Substitutions in a minibinder against a MoaD/ThiS family protein

The target was a MoaD/ThiS family protein from an unclassified Phenylobacterium.

Target sequence: MTSDSVDLAEPPRARAGAIARVLFFGRLADLFGRSMSVIIPAEGCAVSDLRIRIAATVEGGAEALGQPGVRVAVDQLMACGDPWVSPGQDVAFLPAFSGG

Starting binder sequence: PLPPPDFSPEEVERLERLARRVMGEYLREQGISVDDLSPTLLLNVVAFYLQDQGEDWAAIRRALKENGLSEEIVEFIRENLAQ

Predicted complex (target, then binder):
């Protein structure tokens, strides 16, 4: 029997807002926390749209995400441009590799 | 788009070791535990790190194969980096 009240083995049934899980590290984690669940359209969204949603959660968020060298990795086939993020995928924002 | 590869437990362990070896200083500095990342996400991160360090495809491929990652994983990341 599957139900949202008792079952951790059942996939979530929340369809009103699909979820992308976003991970933050280093200085980004200091600002945003280590992770964030972001509501996205059921069909997904571009990373650029995701950035806007994330930036709005914290003062200075847009500047932090826009720092030179900040990289984004998606839990799938990765394009260099503006990847598409589907519901249920993880997205990681990583501080610059070479700064450190 | 290619589906994510299936990782055996051994391949996950090997990937984690590779990540620590090539980018361990970065991981420590940024507070990243490899356990926080899914295997596919970690693969992408390691590949991007090596590329950022100036490694070409041949070098990246060699690093993956020398650490025992399957041809399926190598083919997946090749397609990913070609994007």
């Amino acid at each position: 029997m599957t139900s949202d009240s008792v079952d951790l083995a059942e996939p979530p049934r929340a369809r009103a807002g699909a979820i992308a899980r976003v991970l933050f590290f280093g200085r980004l984690a200091d600002l945003f926390g280590r992770s964030m669940s972001v509501i996205i359209p059921a069909e997904g969204c571009a990373v650029s749209d995701l950035r806007i949603r994330i930036a709005a959660t914290v003062e200075g968020g847009a500047e932090a995400l826009g720092q030179p060298g900040v990289r984004v990795a998606v839990d799938q086939l990765m394009a260099c441009g503006d990847p598409w993020v589907s519901p249920g995928q993880d997205v990681a924002f990583l501080p610059a590799f070479s700064g450190g | 788009p290619l589906p994510p590869p299936d990782f055996s437990p051994e391949e996950v362990e090997r990937l984690e070791r590779l990540a620590r070896r090539v980018m361990g200083e970065y991981l420590r500095e940024q507070g990243i535990s490899v356990d926080d990342l899914s295997p596919t996400l970690l693969l992408n991160v390691v590949a991007f790190y090596l590329q950022d360090q100036g490694e070409d495809w041949a070098a990246i491929r060699r690093a993956l194969k020398e650490n025992g990652l399957s041809e399926e994983i190598v083919e997946f990341i090749r397609e990913n980096l070609a994007q």

All structures and changes in binding described here were predicted by computation, not measured.

The first step, Ile32Lys, left predicted affinity about the same. In a binder loop, isoleucine had rested against target Phe25. Lysine kept that contact, reached target Leu23 and hydrogen-bonded to the backbone of target Phe24 and Arg34. Binder Tyr26, however, lost its hydrogen bond to target Pro95, so gains and losses may have cancelled. The starting design remained the reference, the best so far on which each step was built.

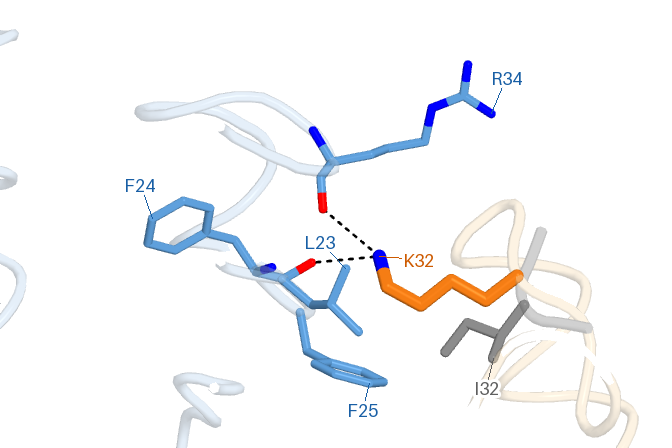
Ile32Lys near target Leu23, Phe24, Phe25 and Arg34, with the old side chain gray, the new one orange and target residues blue. The close-ups each come from a single predicted structure, whose polar contacts are dashed; the text counts only contacts that most of the models share.

Glu29Asp was predicted to be harmless, but no help. Neither acidic side chain made a lasting target contact from this spot in the binder's first helix, which probably explains why shortening it mattered little. Glu29 stayed.

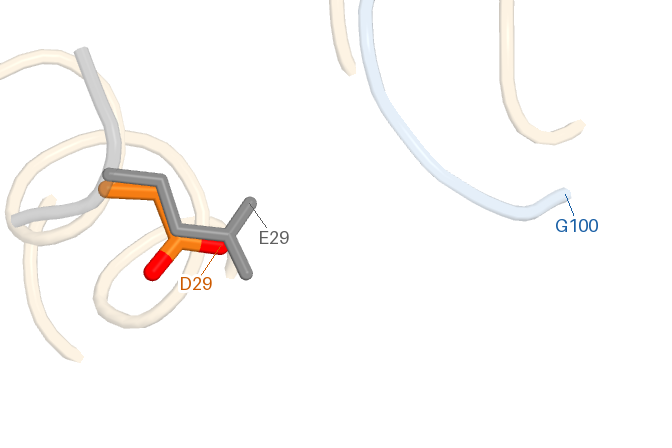
Glu29Asp with target Gly100.

Tyr26Thr + Phe76Tyr ranked level with the reference and was not kept. In the first helix, the smaller threonine still touched target Phe97 but gave up tyrosine's packing and backbone hydrogen bond with target Pro95. Binder Met23 and Gln30 gained contact with that phenylalanine, perhaps compensating. In the fourth helix, either ring at position 76 lay against target Leu77.

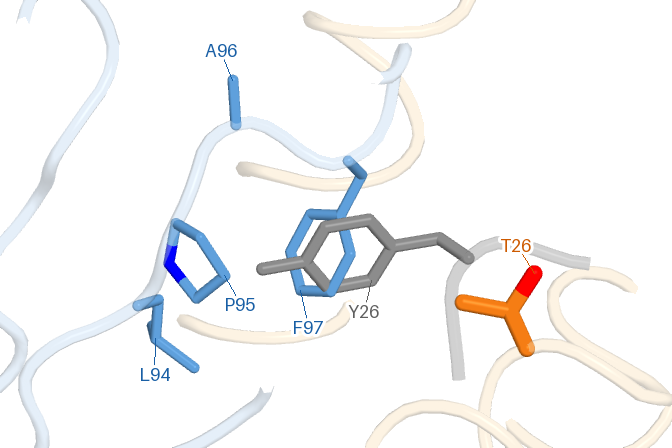
Tyr26Thr beside target Leu94, Pro95, Ala96 and Phe97.

With Asn44Gln, predicted affinity increased, and this design became the reference. From the binder's second helix, asparagine had hydrogen-bonded to the backbone of target Val74 and Gln76. Glutamine kept only the Val74 bond but added packing against target Ala73, while binder Leu41 picked up target Asp75 and Asp90. The extra methylene may have allowed a closer fit while preserving an amide for the backbone.

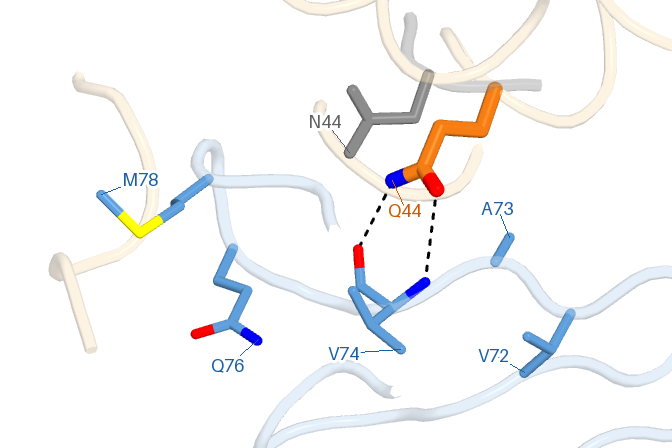
Asn44Gln among target Val72, Ala73, Val74, Gln76 and Met78.

Gly31Gln + Ser38Asn ranked lower and was dropped. Both sites lay in the loop between the binder's first two helices. Asparagine preserved serine's hydrogen bond to target Asp75, whereas glutamine had no steady contact where glycine's backbone had bonded to target Arg34. Glycine permits turns that other residues resist, so the loop may have been strained, but neither substitution was tested alone.

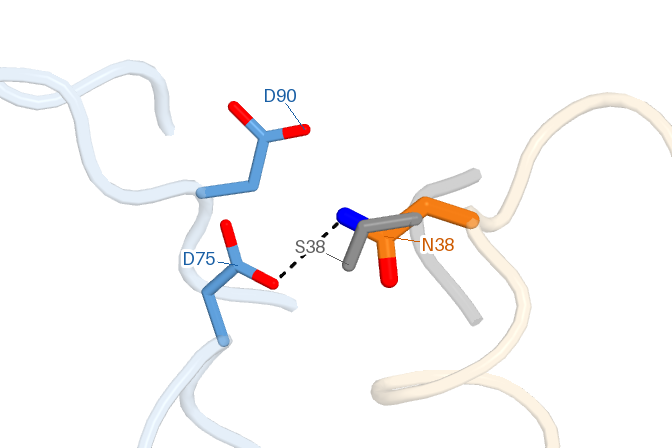
Ser38Asn with target Asp75 and Asp90.

Leu2Glu was predicted to be harmful and was set aside. Neither residue, near the binder's amino terminus, held a steady target contact. A few contacts shifted elsewhere, but they offered no clear explanation.

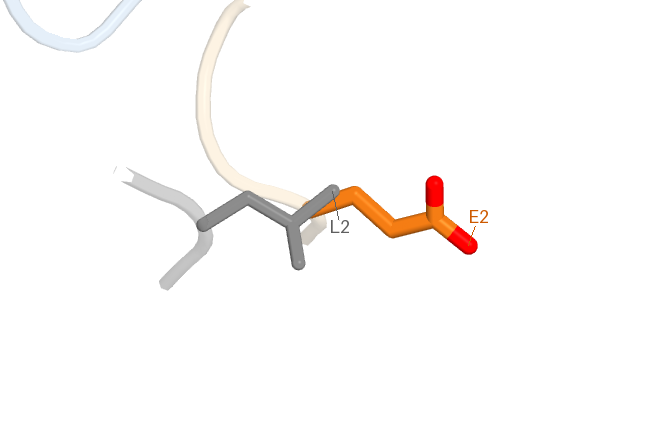
Leu2Glu, with the old binder overlaid on the new pose and no target residue close enough to show.

Tyr26Phe gave a predicted loss, so tyrosine stayed. Both rings packed against target Phe97, and no other contact changed. The missing hydroxyl was the only chemical difference, yet it had no steady hydrogen bond in this reference, leaving the result unexplained.

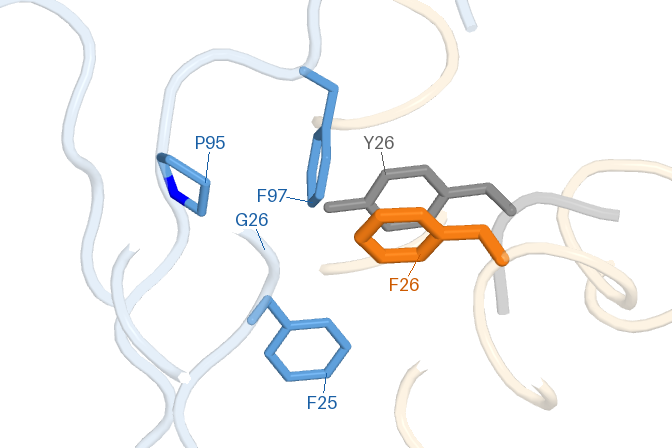
Tyr26Phe near target Phe25, Gly26, Pro95 and Phe97.

The Leu2Gln design was predicted to bind more weakly and was discarded. Glutamine only grazed target Leu77, and binder Gln30 and Thr40 each lost a contact. Both polar replacements for Leu2 had now fared worse, hinting at a role for its hydrophobicity that the interface did not reveal.

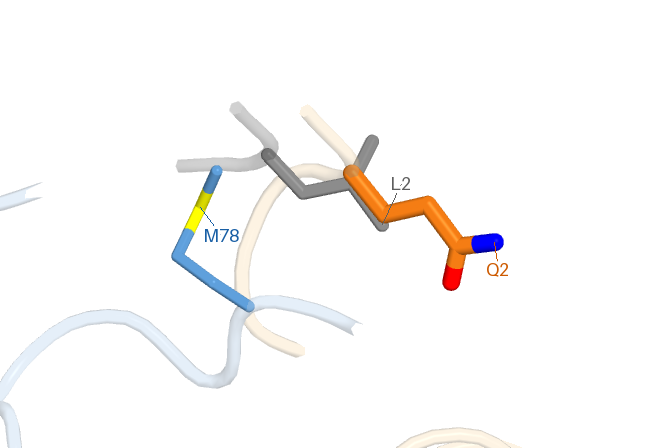
Leu2Gln with target Met78.

Leu37Ala produced a large predicted loss and was rejected. From the binder loop, leucine had covered target Phe25, while alanine merely brushed target Leu23. A methyl group was probably too small to shield the aromatic ring from water.

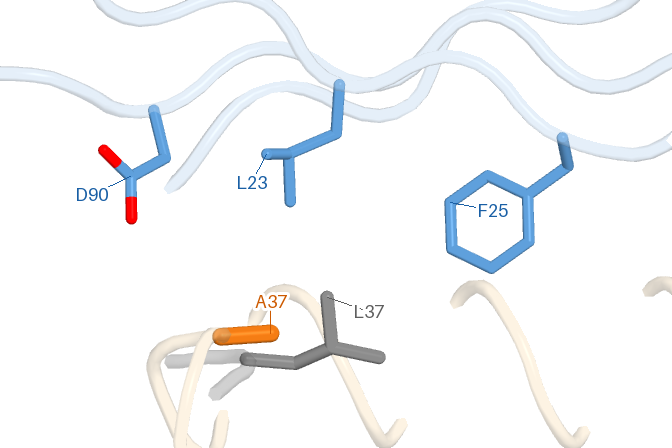
Leu37Ala near target Leu23, Phe25 and Asp90.

Asp52Asn decreased predicted affinity, and aspartate was retained. In the second helix, it had formed a salt bridge with target Arg71 and a hydrogen bond to the backbone of target Phe97. Asparagine, similar in size but neutral, lost both and only packed on Phe97, suggesting that the carboxylate mattered.

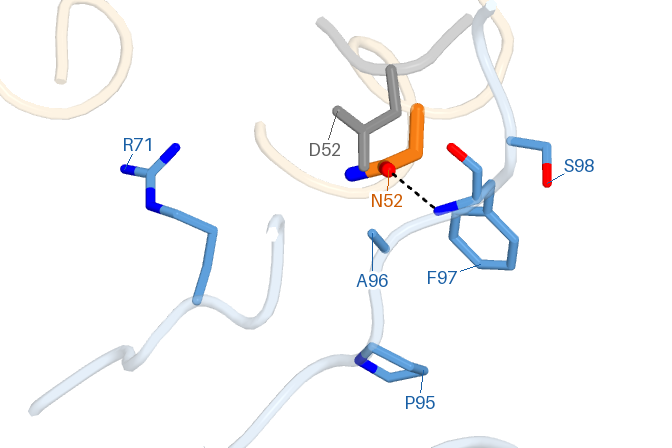
Asp52Asn beside target Arg71 and the Pro95 to Ser98 stretch.

Tyr49Leu + Asp52Glu ranked far lower, leaving the reference unchanged. Leucine lost tyrosine's contact with target Phe97. Glutamate still touched that residue but, despite its charge, made neither the backbone hydrogen bond nor the salt bridge to target Arg71. The binder shifted, and its Tyr26 also left target Phe97. Both aromatic packing and the acid's reach may have mattered, though their shares could not be separated.

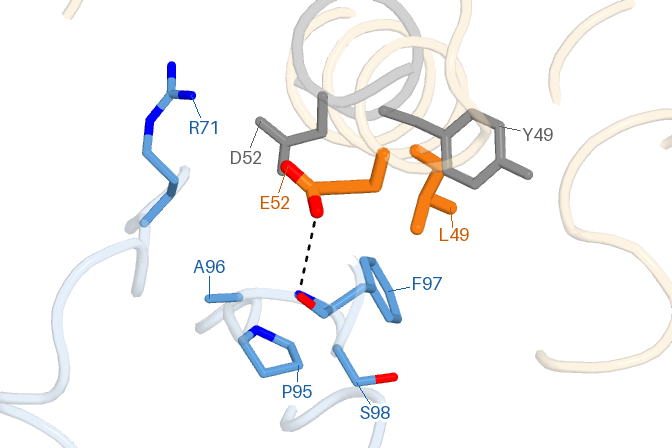
Tyr49Leu + Asp52Glu near target Arg71, Pro95, Ala96 and Phe97.

Phe76Trp made no appreciable predicted difference and was not adopted. Binder phenylalanine had touched target Gln76, Leu77 and Met78, and tryptophan kept the latter two. Together with the earlier tyrosine, this suggested a site that accepted various aromatic rings without rewarding size.

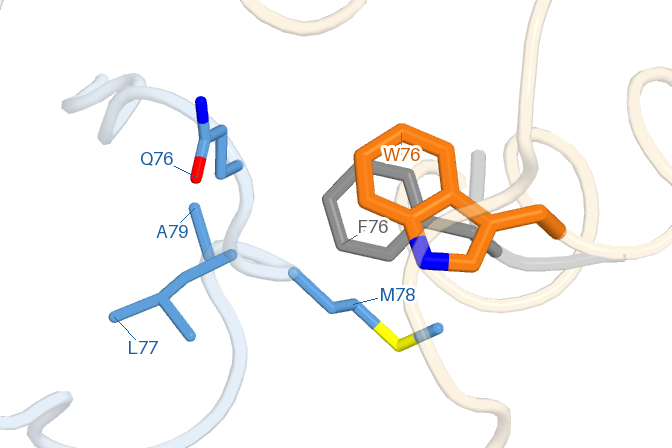
Phe76Trp against target Gln76, Leu77, Met78 and Ala79.

Leu37Phe was predicted to be helpful and joined Gln44 in the reference. Phenylalanine kept leucine's contact with target Phe25 and extended to target Leu94. The pose shifted, restoring the packing and hydrogen bond between binder Tyr26 and target Pro95, although binder Ser38 let go of target Asp75. Alanine, leucine and phenylalanine thus formed a rising series, consistent with a hydrophobic patch that rewarded fuller coverage.

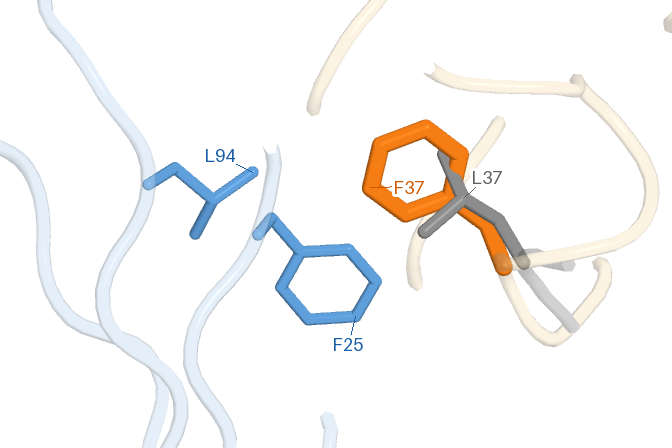
Leu37Phe with target Phe25 and Leu94, the old binder overlaid on the new pose.

Ile32Tyr sharply decreased predicted affinity and was not carried forward. Isoleucine now lay against target Gly26, and tyrosine added target Phe25. Meanwhile, binder Asp36 lost its contact with that ring, and binder Tyr26 its packing on target Pro95. The rigid tyrosine may have crowded the loop in a way that flexible lysine had not in the earlier design.

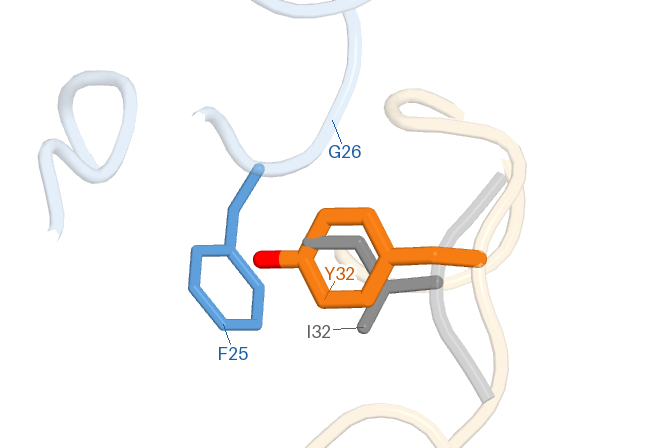
Ile32Tyr beside target Phe25 and Gly26.

The Gln44Ile design was predicted to bind much more weakly, so glutamine stayed. In the current pose, it had hydrogen-bonded to the backbone of target Gln76 and Met78 and packed against target Leu77 and Met78. Isoleucine touched only target Ala73, and the binder moved. Unlike asparagine or glutamine, its side chain could not hydrogen-bond to the target backbone, which probably accounted for the loss.

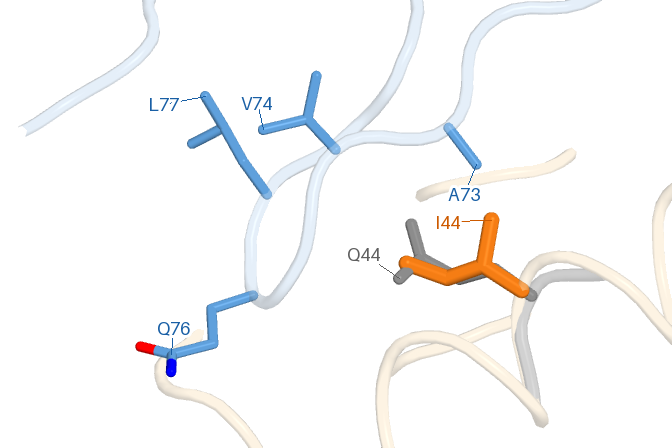
Gln44Ile near target Ala73, Val74, Gln76 and Leu77.

Phe37Arg + Phe48Gln was predicted to be very harmful and was abandoned. Arginine retained target Phe25 but lost target Leu94. In the second helix, glutamine touched the same target residues as phenylalanine had: Arg71, Met78 and Phe97. Polar groups likely suited these largely nonpolar surfaces less well than rings, though either substitution could have driven the result.

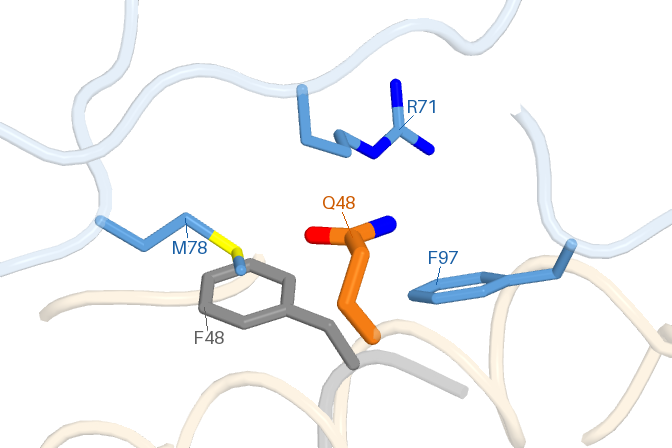
Phe48Gln among target Arg71, Met78 and Phe97.

Tyr26Trp + Asn80Val brought a predicted gain and became the reference. Tryptophan kept tyrosine's packing on target Pro95 and Phe97 and hydrogen-bonded to the backbone of target Ala96 instead of Pro95. Binder Met23 also gained contact with target Phe97. In the fourth helix, asparagine had only skimmed target Leu77, and valine made no steady contact. The broad indole was a plausible contributor, but no variant isolated it from valine.

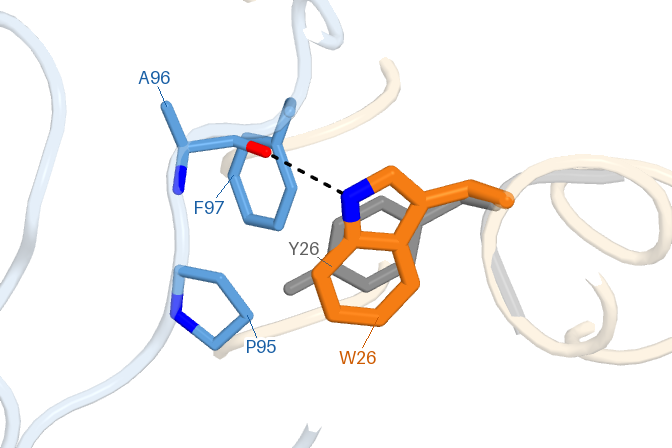
Tyr26Trp against target Pro95, Ala96 and Phe97.

That design was the best overall. Carrying Tyr26Trp + Leu37Phe + Asn44Gln + Asn80Val, it ranked far higher than the start, and its interface was predicted with confidence.

Final binder sequence: PLPPPDFSPEEVERLERLARRVMGEWLREQGISVDDFSPTLLLQVVAFYLQDQGEDWAAIRRALKENGLSEEIVEFIREVLAQ

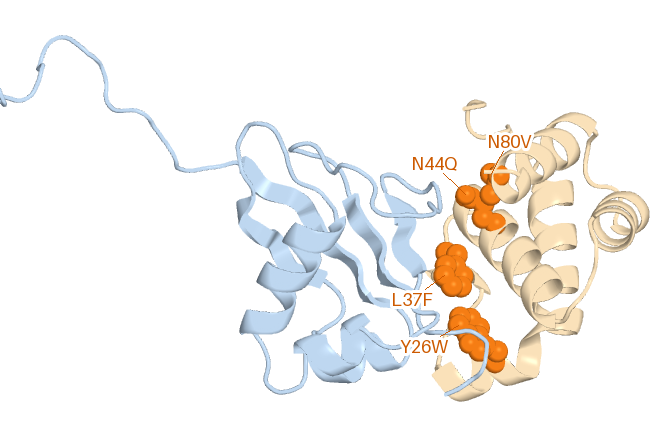
The final complex, with the target pale blue, the binder pale orange and side chains that differ from the start shown as orange spheres.

Against this target, the predictions favored covering two hydrophobic areas. Target Phe25 and Leu94 were best served by a large nonpolar side chain at binder position 37, phenylalanine above all. Target Phe97 was surrounded by binder Met23, Trp26, Val45, Phe48 and Tyr49, with the tryptophan also covering target Pro95. The case for rings at binder positions 26, 48 and 49 was less certain, since it rested on paired substitutions and threonine had been tolerated at 26 in one pair.

The predictions also favored two polar anchors: glutamine at binder position 44, bonding to the backbone of target Gln76 and Met78, and aspartate at 52, pairing with target Arg71. Binder positions 29 and 76 tolerated conservative changes. They disfavored a small residue at binder position 37, a nonpolar one at 44, a neutral one at 52, tyrosine at 32 and, for unclear reasons, phenylalanine at 26 or a polar replacement for Leu2. Replacing binder Gly31 also called for caution, although that was tested only in a pair.